# Supplementary Note: Point Mutations in a Nanobody Facing a HicB Family Protein

The target was a HicB family protein from *Acaryochloris marina*; the sequence used may be one domain of it. HicB proteins are best known as the antitoxin partners in bacterial HicAB toxin-antitoxin systems. The site posed a mixed chemical problem: a nonpolar patch on its strands lay beside several acidic side chains, so a binder had to satisfy greasy and charged surfaces at close quarters. The binder was a nanobody, a single antibody domain that makes contact mainly through three loops, CDR1 to CDR3. Structures were computed, and every change in binding was likewise a prediction, not a measurement.

Target sequence: MKYKGYESVVEFDANDQIFFGRVLGIRDVIAFDGQTADELKQSFHNVIDDYLADCQQVGKDPSQSK

Starting nanobody: DVQLQESGGGSVQAGGSLTLSCTASGLVSSIKDVGWYRQAPGKERELIATITKYGITLYKDSVQGRFIITRDNTGDNTKSTVTLQMNRLKPEDTAVYYCNTIGTPTGPGTWGQGTRVTVSS

Backbone model:
């Protein structure tokens, strides 16, 4: 998935029936999950928005996704 | 708003273990993903372990296999305790440890005072 220039990979855990993903191209270990595709997409957006807010607070350049 | 309080820090010899706890107060039902961070003197705070709202875990390589993040529930939290079990501790694990929410719709949580971990050789 893509959001605000960030990419993620998504997997499905069949045992627990959970979609989960991790954000690519950054050093922080950011994960997210959801029981539906819509919840997963919203979770991805939320964790990216949090990352950008943290970067702004500490003056970190968020373009590290490249 | 929700606040997370850290506890369980202390001093331990290298090779020892400690268990940290992250206890929520305020609007507990808004808690989704939770992360453990640490900050050594003169260094940036780093995210070292994450547990998602449904229990998926992700660890930084420096702690993978030694630290275990767990939570009492997934989804809607009526008990809001997230735990970091730290095993085979090393002097480089010495830091102040913080927990915070990740990816909440109401915005980021507030940073607590943290809990100090000192690992002596």
């Amino acid at each position: 998935m893509k959001y605000k220039g960030y990419e993620s990979v998504v997997e499905f855990d069949a045992n627990d029936q959970i979609f989960f993903g991790r954000v690519l191209g950054i050093r922080d270990v950011i994960a997210f999950d959801g029981q539906t595709a819509d919840e997963l997409k919203q979770s991805f957006h939320n964790v990216i928005d949090d990352y950008l807010a943290d970067c702004q607070q500490v003056g970190k350049d968020p373009s590290q996704s490249k | 708003d929700v606040q997370l309080q850290e506890s369980g820090g202390g001093s331990v010899q290298a090779g020892g273990s400690l268990t940290l706890s992250c206890t929520a107060s305020g609007l507990v039902s808004s808690i989704k993903d939770v992360g453990w961070y640490r900050q050594a003197p003169g260094k940036e705070r780093e995210l070292i372990a994450t547990i998602t709202k449904y229990g998926i875990t992700l660890y930084k390589d420096s702690v993978q296999g030694r630290f275990i993040i767990t939570r009492d529930n997934t989804g809607d939290n009526t008990k809001s305790t997230v735990t970091l079990q730290m095993n085979r501790l090393k002097p480089e694990d010495t830091a102040v440890y913080y927990c915070n929410t990740i990816g909440t719709p109401t915005g980021p949580g507030t940073w607590g005072q943290g809990t100090r971990v000192t690992v002596s050789s």

Residues are numbered sequentially along each chain. On the target, I18, F20, V29 and A31 supplied nonpolar surface, while D33, E39, D50 and D54 supplied negative charge. In the starting model, CDR2 of the binder covered much of the strand region. Its I56 and L58 met nonpolar side chains, its Y54 lay across I18, D33, G34, Q35 and E39, and its K53 paired with D33 and E39. In CDR3, I102 touched target V47, and the backbone of G103 hydrogen-bonded to N46 and D50. In CDR1, the binder's own D33 sat near the target's D33, two like charges close together. Each mutant below was compared with the running best at that point.

## 1. Mutant I56T

The mutation I56T replaced a CDR2 isoleucine that rested against target F20 and D33. The I56T change seemed, in the prediction, to hurt, and the starting design remained the running best. The new threonine still touched F20 but no longer reached D33. A likely reason is polarity: threonine put a hydroxyl where isoleucine had offered only hydrocarbon to the phenylalanine.

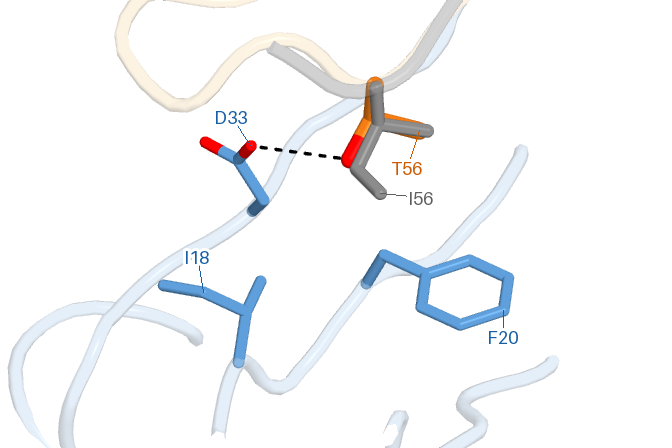
Close-up of I56T with target residues I18, F20 and D33; the old side chain is gray, the new one orange and the target's residues blue. These views use one predicted model apiece and draw its polar contacts as dashes; some don't hold up in repeat predictions, and the text doesn't count them.

## 2. Mutant T104Y

The mutation T104Y put a large aromatic residue in CDR3, where the binder's T104 had only grazed target D50. Predicted binding affinity following T104Y turned out higher, so the mutation was carried forward into the running best. Y104 came near N46 and D50 of the target, but only loosely. Those slight contacts do not really explain the gain.

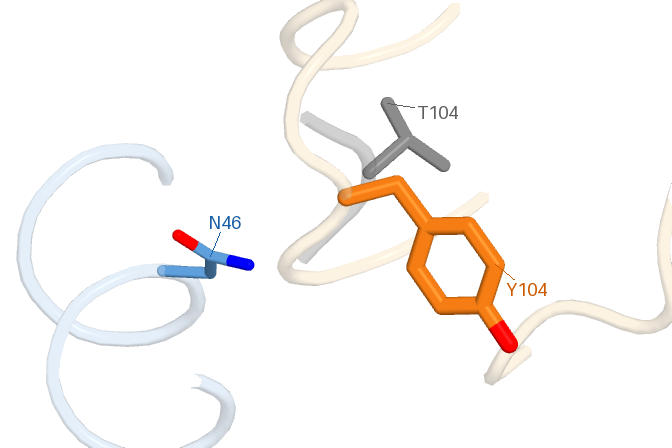
Close-up of T104Y with target residue N46.

## 3. Mutant I56V

The mutation I56V trimmed the same CDR2 isoleucine, again in contact with target F20 and D33, to a slightly smaller nonpolar residue. For binding to the target, I56V was predicted to be inconsequential, and the running best kept its isoleucine. V56 held on to F20 and lost the contact with D33, just as threonine had. Because valine and threonine are similar in size, the comparison suggests that nonpolar character mattered more here than the contact with D33.

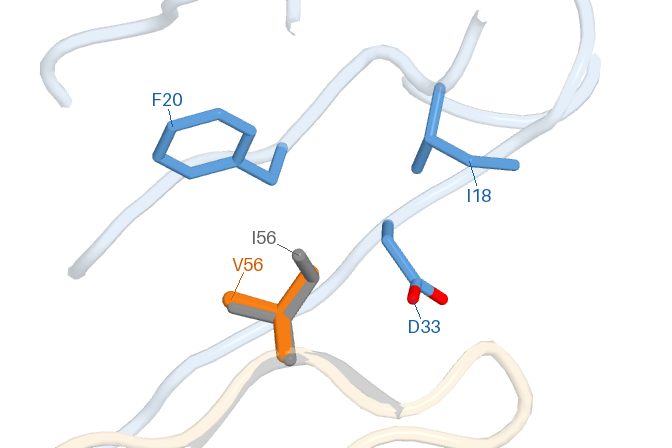
Close-up of I56V with target residues I18, F20 and D33.

## 4. Mutant P108R

The mutation P108R introduced a long, positively charged side chain in CDR3. The proline it replaced had been only marginally in touch with target D50. Once P108R was in the sequence, affinity was expected to be unchanged, and P108 stayed in the running best. The arginine formed no lasting contact with the target, despite the acidic residues in the area. With little contact before and none after, there was probably little to gain or lose.

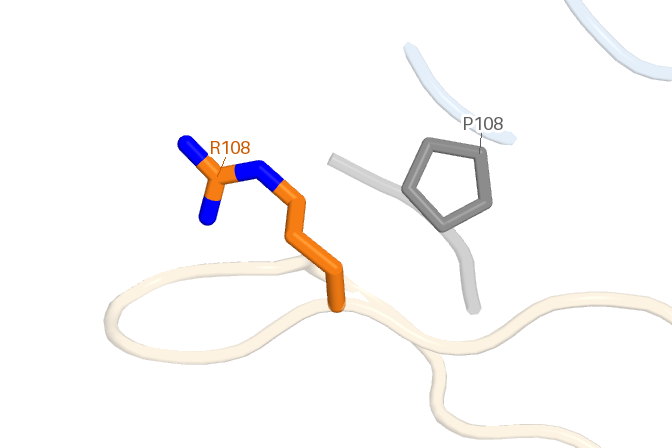
Close-up of P108R, with the old binder laid onto the new pose and no target residue close enough to be drawn.

## 5. Mutant L58E

The mutation L58E exchanged a CDR2 leucine for glutamate. The leucine had lain against target R22, V29 and A31, a largely nonpolar setting. Introduced into this binder, L58E was a predicted setback for binding, and a large one; L58 was retained. The model did not settle on a trustworthy placement of the mutant, so no new contacts can be described. The likely problem was a negative charge set against V29 and A31, which R22 nearby evidently did not offset.

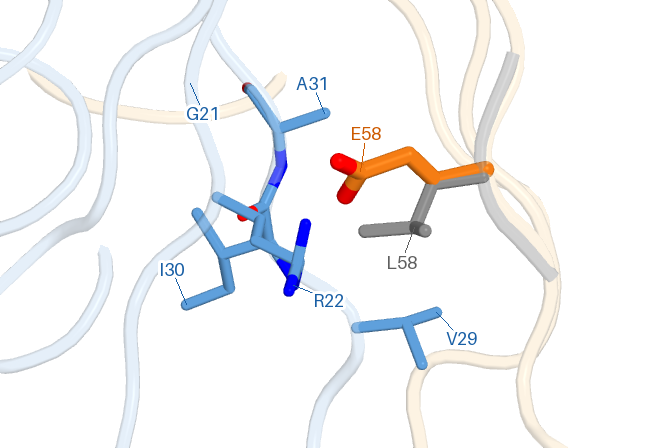
Close-up of L58E, laid onto the earlier design's pose, with target residues G21, R22, V29, I30 and A31.

## 6. Mutant D33N

The mutation D33N changed the binder's CDR1 aspartate, which sat close to the target's D33, into its neutral counterpart of nearly the same size. D33N, compared with the running best, was predicted to enhance affinity for the target, and it joined T104Y in the running best. The binder's N33 lay near target A31, F32, D33, S43 and V47, without a strong contact to any of them. The binder's P108 gained a contact with D54, while K53 lost its hydrogen bond and salt bridge to target D33. Since those losses did not cancel the gain, relief of the repulsion between two negative charges is the likeliest reason.

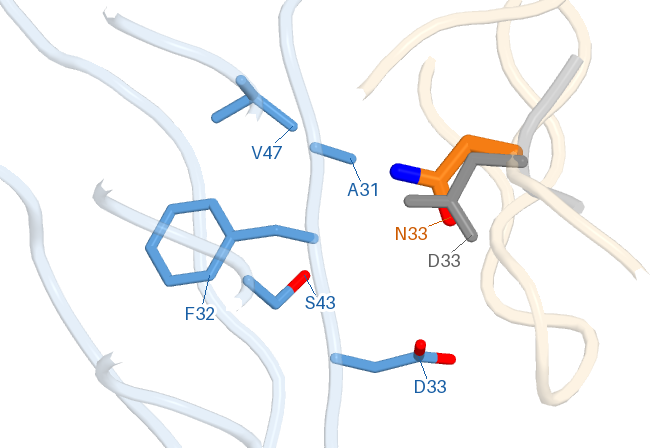
Close-up of D33N with target residues A31, F32, D33, S43 and V47.

## 7. Mutant N33S

The mutation N33S shortened the CDR1 asparagine, which had come near target A31, F32, D33, S43 and V47. The N33S change seemed, in the prediction, to hurt, and N33 was kept. Serine came near A31 alone. Both residues are neutral, so charge cannot account for the difference; the smaller side chain probably left part of this surface uncovered.

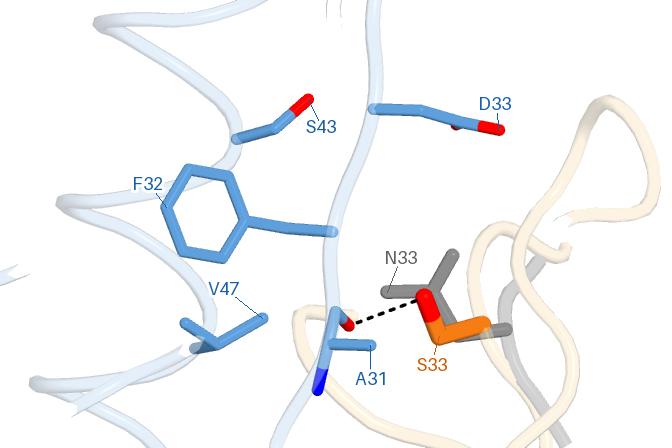
Close-up of N33S with target residues A31, F32, D33, S43 and V47.

## 8. Mutant Y104T

The mutation Y104T restored threonine at the CDR3 position where the running best carried tyrosine. The backbone of Y104 was by now hydrogen-bonded to target D50. Predicted binding affinity following Y104T turned out unchanged, and the running best kept Y104. T104 was merely close to D50, and P108 lost its contact with D54. In exchange, the backbones of K53 and G103 gained hydrogen bonds to D33 and N46 of the target. These shifts may have balanced out; in this version of the binder, the tyrosine side chain offered no clear advantage.

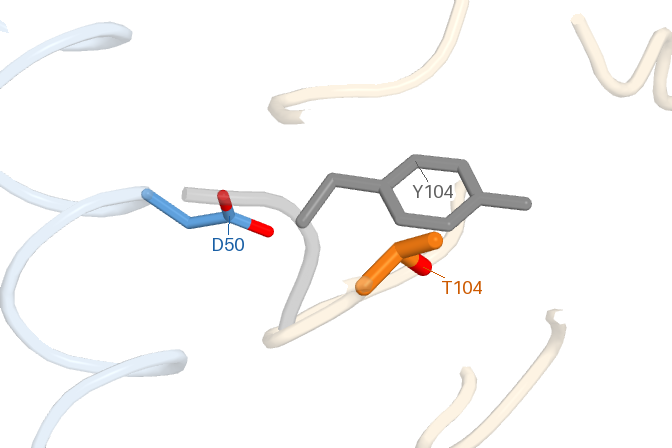
Close-up of Y104T with target residue D50.

## 9. Mutant Y54D

The mutation Y54D removed the CDR2 tyrosine that lay across target I18, D33, G34, Q35 and E39. That tyrosine also hydrogen-bonded to D33 through its backbone and to E39. For binding to the target, Y54D was predicted to be harmful, by a wide margin, and Y54 stayed. The aspartate reached only I18 and D33, and its charge sat close to the like charge of D33. Loss of the broad aromatic surface and the new repulsion both plausibly contributed.

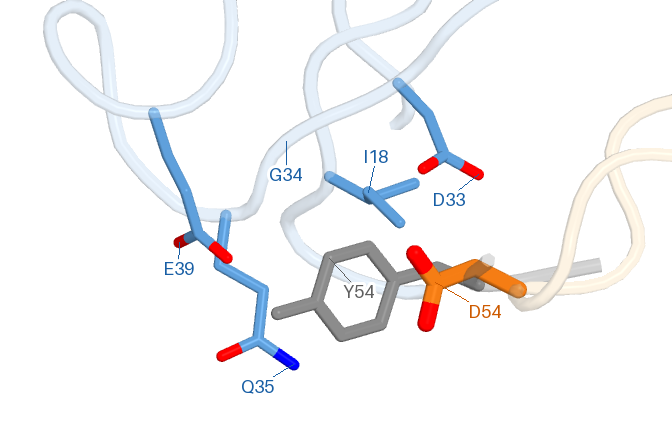
Close-up of Y54D with target residues I18, D33, G34, Q35 and E39.

## 10. Mutant K53F

The mutation K53F replaced a CDR2 lysine, which formed a salt bridge with target E39, with an uncharged aromatic residue. Once K53F was in the sequence, affinity was expected to be lower, so K53 was retained. The phenylalanine came only loosely near D33, and the binder's P108 lost its contact with D54. The likely reason is the missing positive charge beside an acidic stretch of the target.

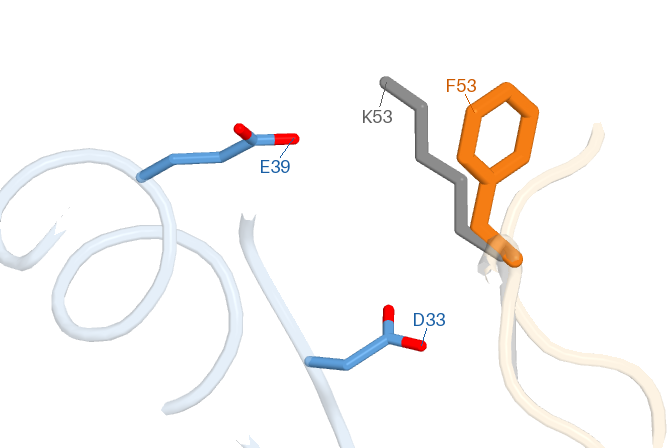
Close-up of K53F with target residues D33 and E39.

## 11. Mutant G103H

The mutation G103H added a bulky ring to a CDR3 glycine whose backbone hydrogen-bonded to target D50. Introduced into this binder, G103H was a predicted setback for binding, again a large one, and the glycine was kept. H103 preserved the backbone hydrogen bond and even gained a contact with N46, while P108 lost its contact with D54. The contacts alone do not explain so large a drop. Crowding by the added side chain is possible, but unproven.

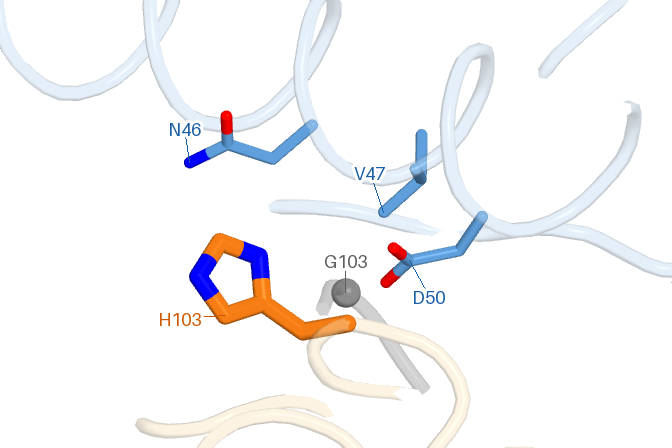
Close-up of G103H with target residues N46, V47 and D50.

## 12. Mutant T50S

The mutation T50S removed one methyl group from a CDR2 threonine lying near target V29 and A31. T50S, compared with the running best, was predicted to reduce affinity for the target, and T50 stayed in place. The serine side chain hydrogen-bonded to the backbone of V29, yet this did not rescue the mutant. The lost methyl, which would suit these nonpolar neighbors, may have been worth more than the hydrogen bond.

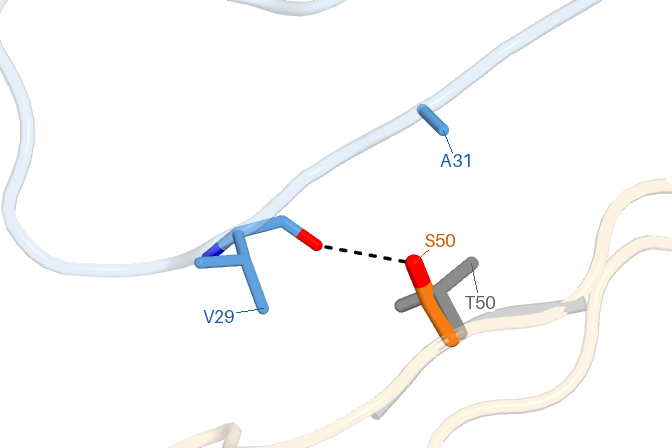
Close-up of T50S with target residues V29 and A31.

## 13. Mutant Y104S

The mutation Y104S cut the CDR3 tyrosine, whose backbone hydrogen-bonded to target D50, down to a small polar residue. The Y104S change seemed, in the prediction, to do nothing, and Y104 was kept. S104 sat near N46 and D50 without a firm contact. As with threonine, K53 and G103 gained backbone hydrogen bonds to D33 and N46, while P108 let go of D54. The position apparently tolerated side chains of very different size.

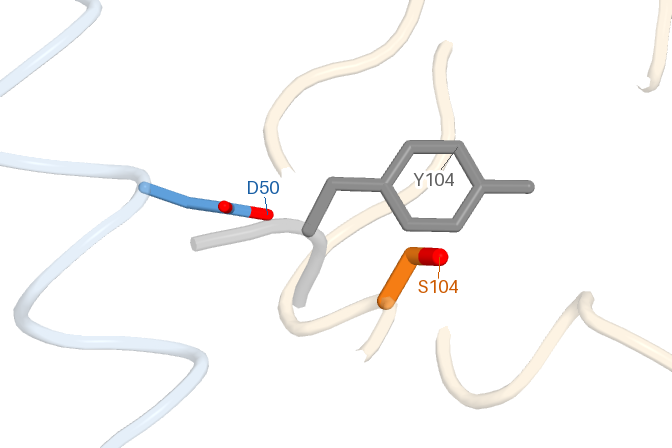
Close-up of Y104S with target residue D50.

## 14. Mutant P105R

The mutation P105R placed a long, positively charged residue in CDR3. The earlier proline had skirted target N46, D49, D50 and A53 without gripping any of them. Predicted binding affinity following P105R turned out higher, and the mutation was carried forward alongside T104Y and D33N. R105 formed salt bridges with D50 and D54, and its backbone hydrogen-bonded to D50. Elsewhere, E44 met K60 of the target and the G103 backbone bonded to N46, while P108 lost D54. Opposite charge is the most natural explanation.

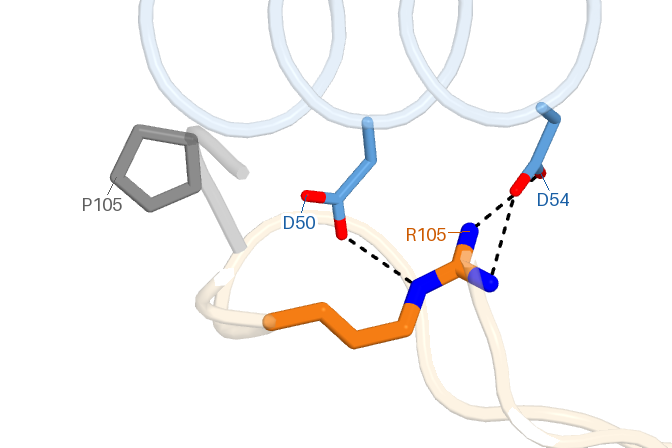
Close-up of P105R, with the old binder laid onto the new pose and target residues D50 and D54.

## 15. Mutant I56D

The mutation I56D put a negative charge at the CDR2 position where isoleucine rested against target F20. For binding to the target, I56D was predicted to be harmful, strongly so, and I56 was kept. No dependable placement emerged for the mutant, so its contacts remain unknown. A charged group facing the nonpolar ring of F20, with acidic D33 close by, was probably poorly suited to the site.

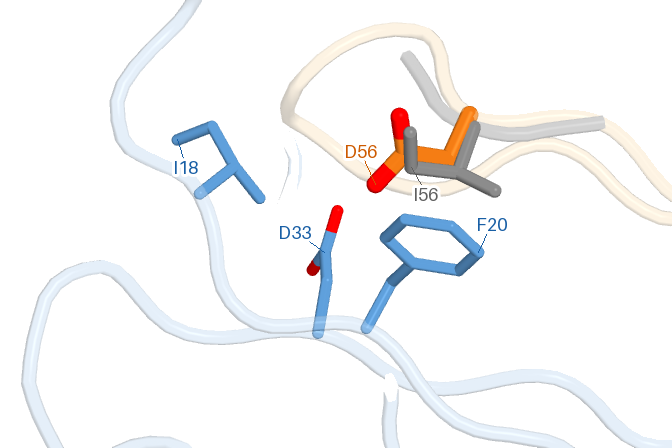
Close-up of I56D, laid onto the earlier design's pose, with target residues I18, F20 and D33.

## 16. Mutant Y54F

The mutation Y54F took only the hydroxyl from the CDR2 tyrosine that covered target I18, D33, G34, Q35 and E39 and hydrogen-bonded to E39. Once Y54F was in the sequence, affinity was expected to be unchanged, and the running best kept Y54. F54 retained all five neighbors and the backbone hydrogen bond to D33, losing only the bond to E39. R45 and W111 of the binder also gained contacts, with V58 and K60 and with D54 respectively. The aromatic ring therefore seems to have mattered more than the hydroxyl.

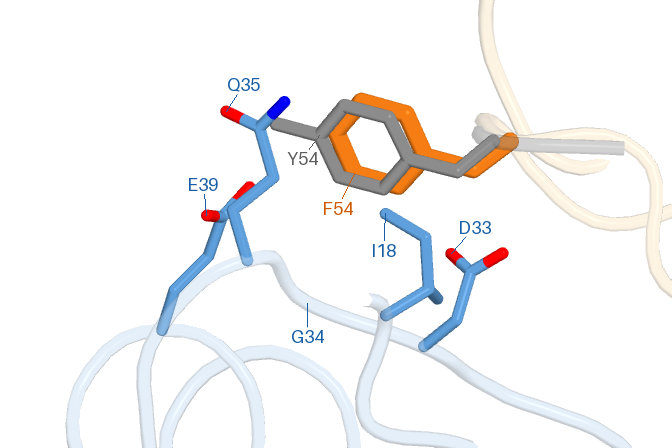
Close-up of Y54F with target residues I18, D33, G34, Q35 and E39.

## 17. Mutant R105A

The mutation R105A deleted most of the CDR3 arginine side chain, which formed salt bridges with target D50 and D54. Introduced into this binder, R105A was a predicted setback for binding, and R105 remained. A105 touched N46 and kept its backbone hydrogen bond to D50. T106 and G107 added backbone bonds to D50, and P108 regained D54, but E44 lost K60 and L47 lost contacts with D28 and I30. The missing positive charge is the likeliest cause, since the added backbone bonds did not make up for it.

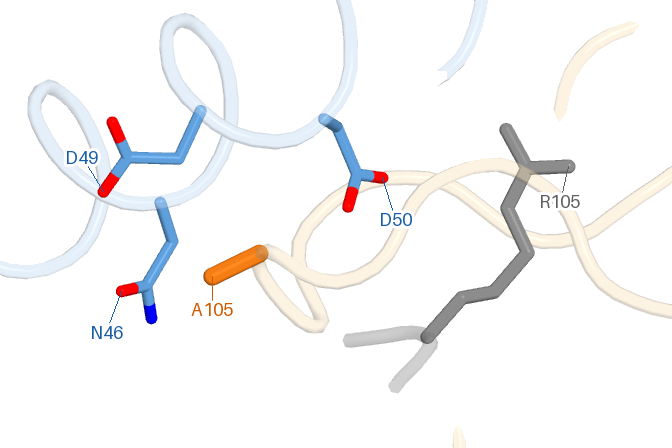
Close-up of R105A, with the old binder laid onto the new pose and target residues N46, D49 and D50.

## 18. Mutant R105E

The mutation R105E reversed the charge of the same arginine, the partner of target D50 and D54. R105E, compared with the running best, was predicted to reduce affinity for the target, so R105 was retained. E105 came only loosely near N46, and the backbone of Y104 lost its hydrogen bond to D50. A negative side chain could not pair with the two aspartates and would tend to be repelled by them.

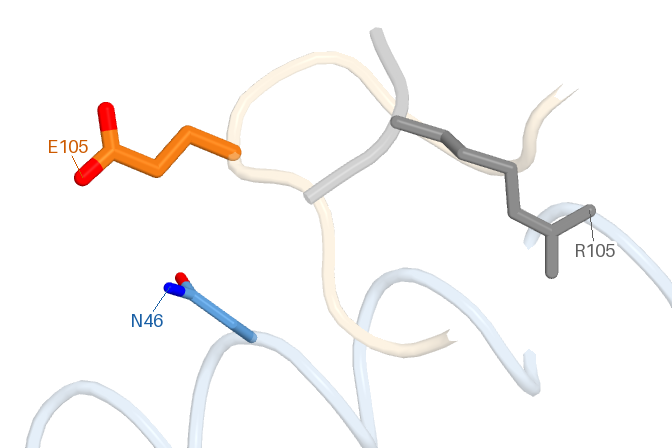
Close-up of R105E, with the old binder laid onto the new pose and target residue N46.

## The best design

The overall best design carried T104Y, D33N and P105R. Its predicted binding was far better than that of the starting nanobody, and its modelled interface was confident.

Final nanobody: DVQLQESGGGSVQAGGSLTLSCTASGLVSSIKNVGWYRQAPGKERELIATITKYGITLYKDSVQGRFIITRDNTGDNTKSTVTLQMNRLKPEDTAVYYCNTIGYRTGPGTWGQGTRVTVSS

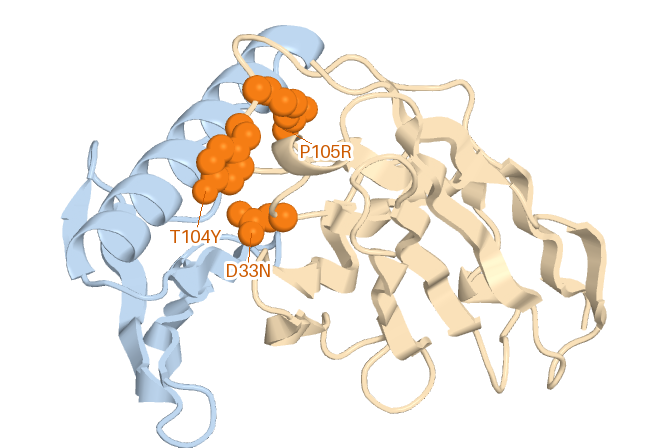
The whole final complex, with the target in pale blue, the binder in pale orange and the side chains that differ from the start shown as orange spheres.

## What this target wants from a binder

The predictions favor a binder that matches the site's two characters separately. Against the strands, CDR2 should stay nonpolar: isoleucine or valine at position 56 facing F20, and leucine at 58 over V29 and A31. Acidic replacements at both positions were predicted to be very damaging, and even threonine at 56 cost affinity. Threonine was favored over serine at 50. Position 54 calls for a broad aromatic side chain, with tyrosine and phenylalanine predicted to be equivalent.

Near the acidic residues, the predictions favor positive charge where it can find a partner: lysine at 53 for E39, and arginine at 105 for D50 and D54. Charge alone is not enough, since arginine at 108 found no partner and brought no predicted gain. In CDR1, asparagine at 33 was preferred to both aspartate, which faced a like charge, and the smaller serine.

Glycine at 103 is best left alone, although the contacts do not show why histidine fared so badly. Position 104 is the least settled: tyrosine was predicted to help at first, yet threonine and serine later matched it. Above all, the predictions advise against placing negative charge near target D33, D50 or D54, or against the nonpolar strand surface.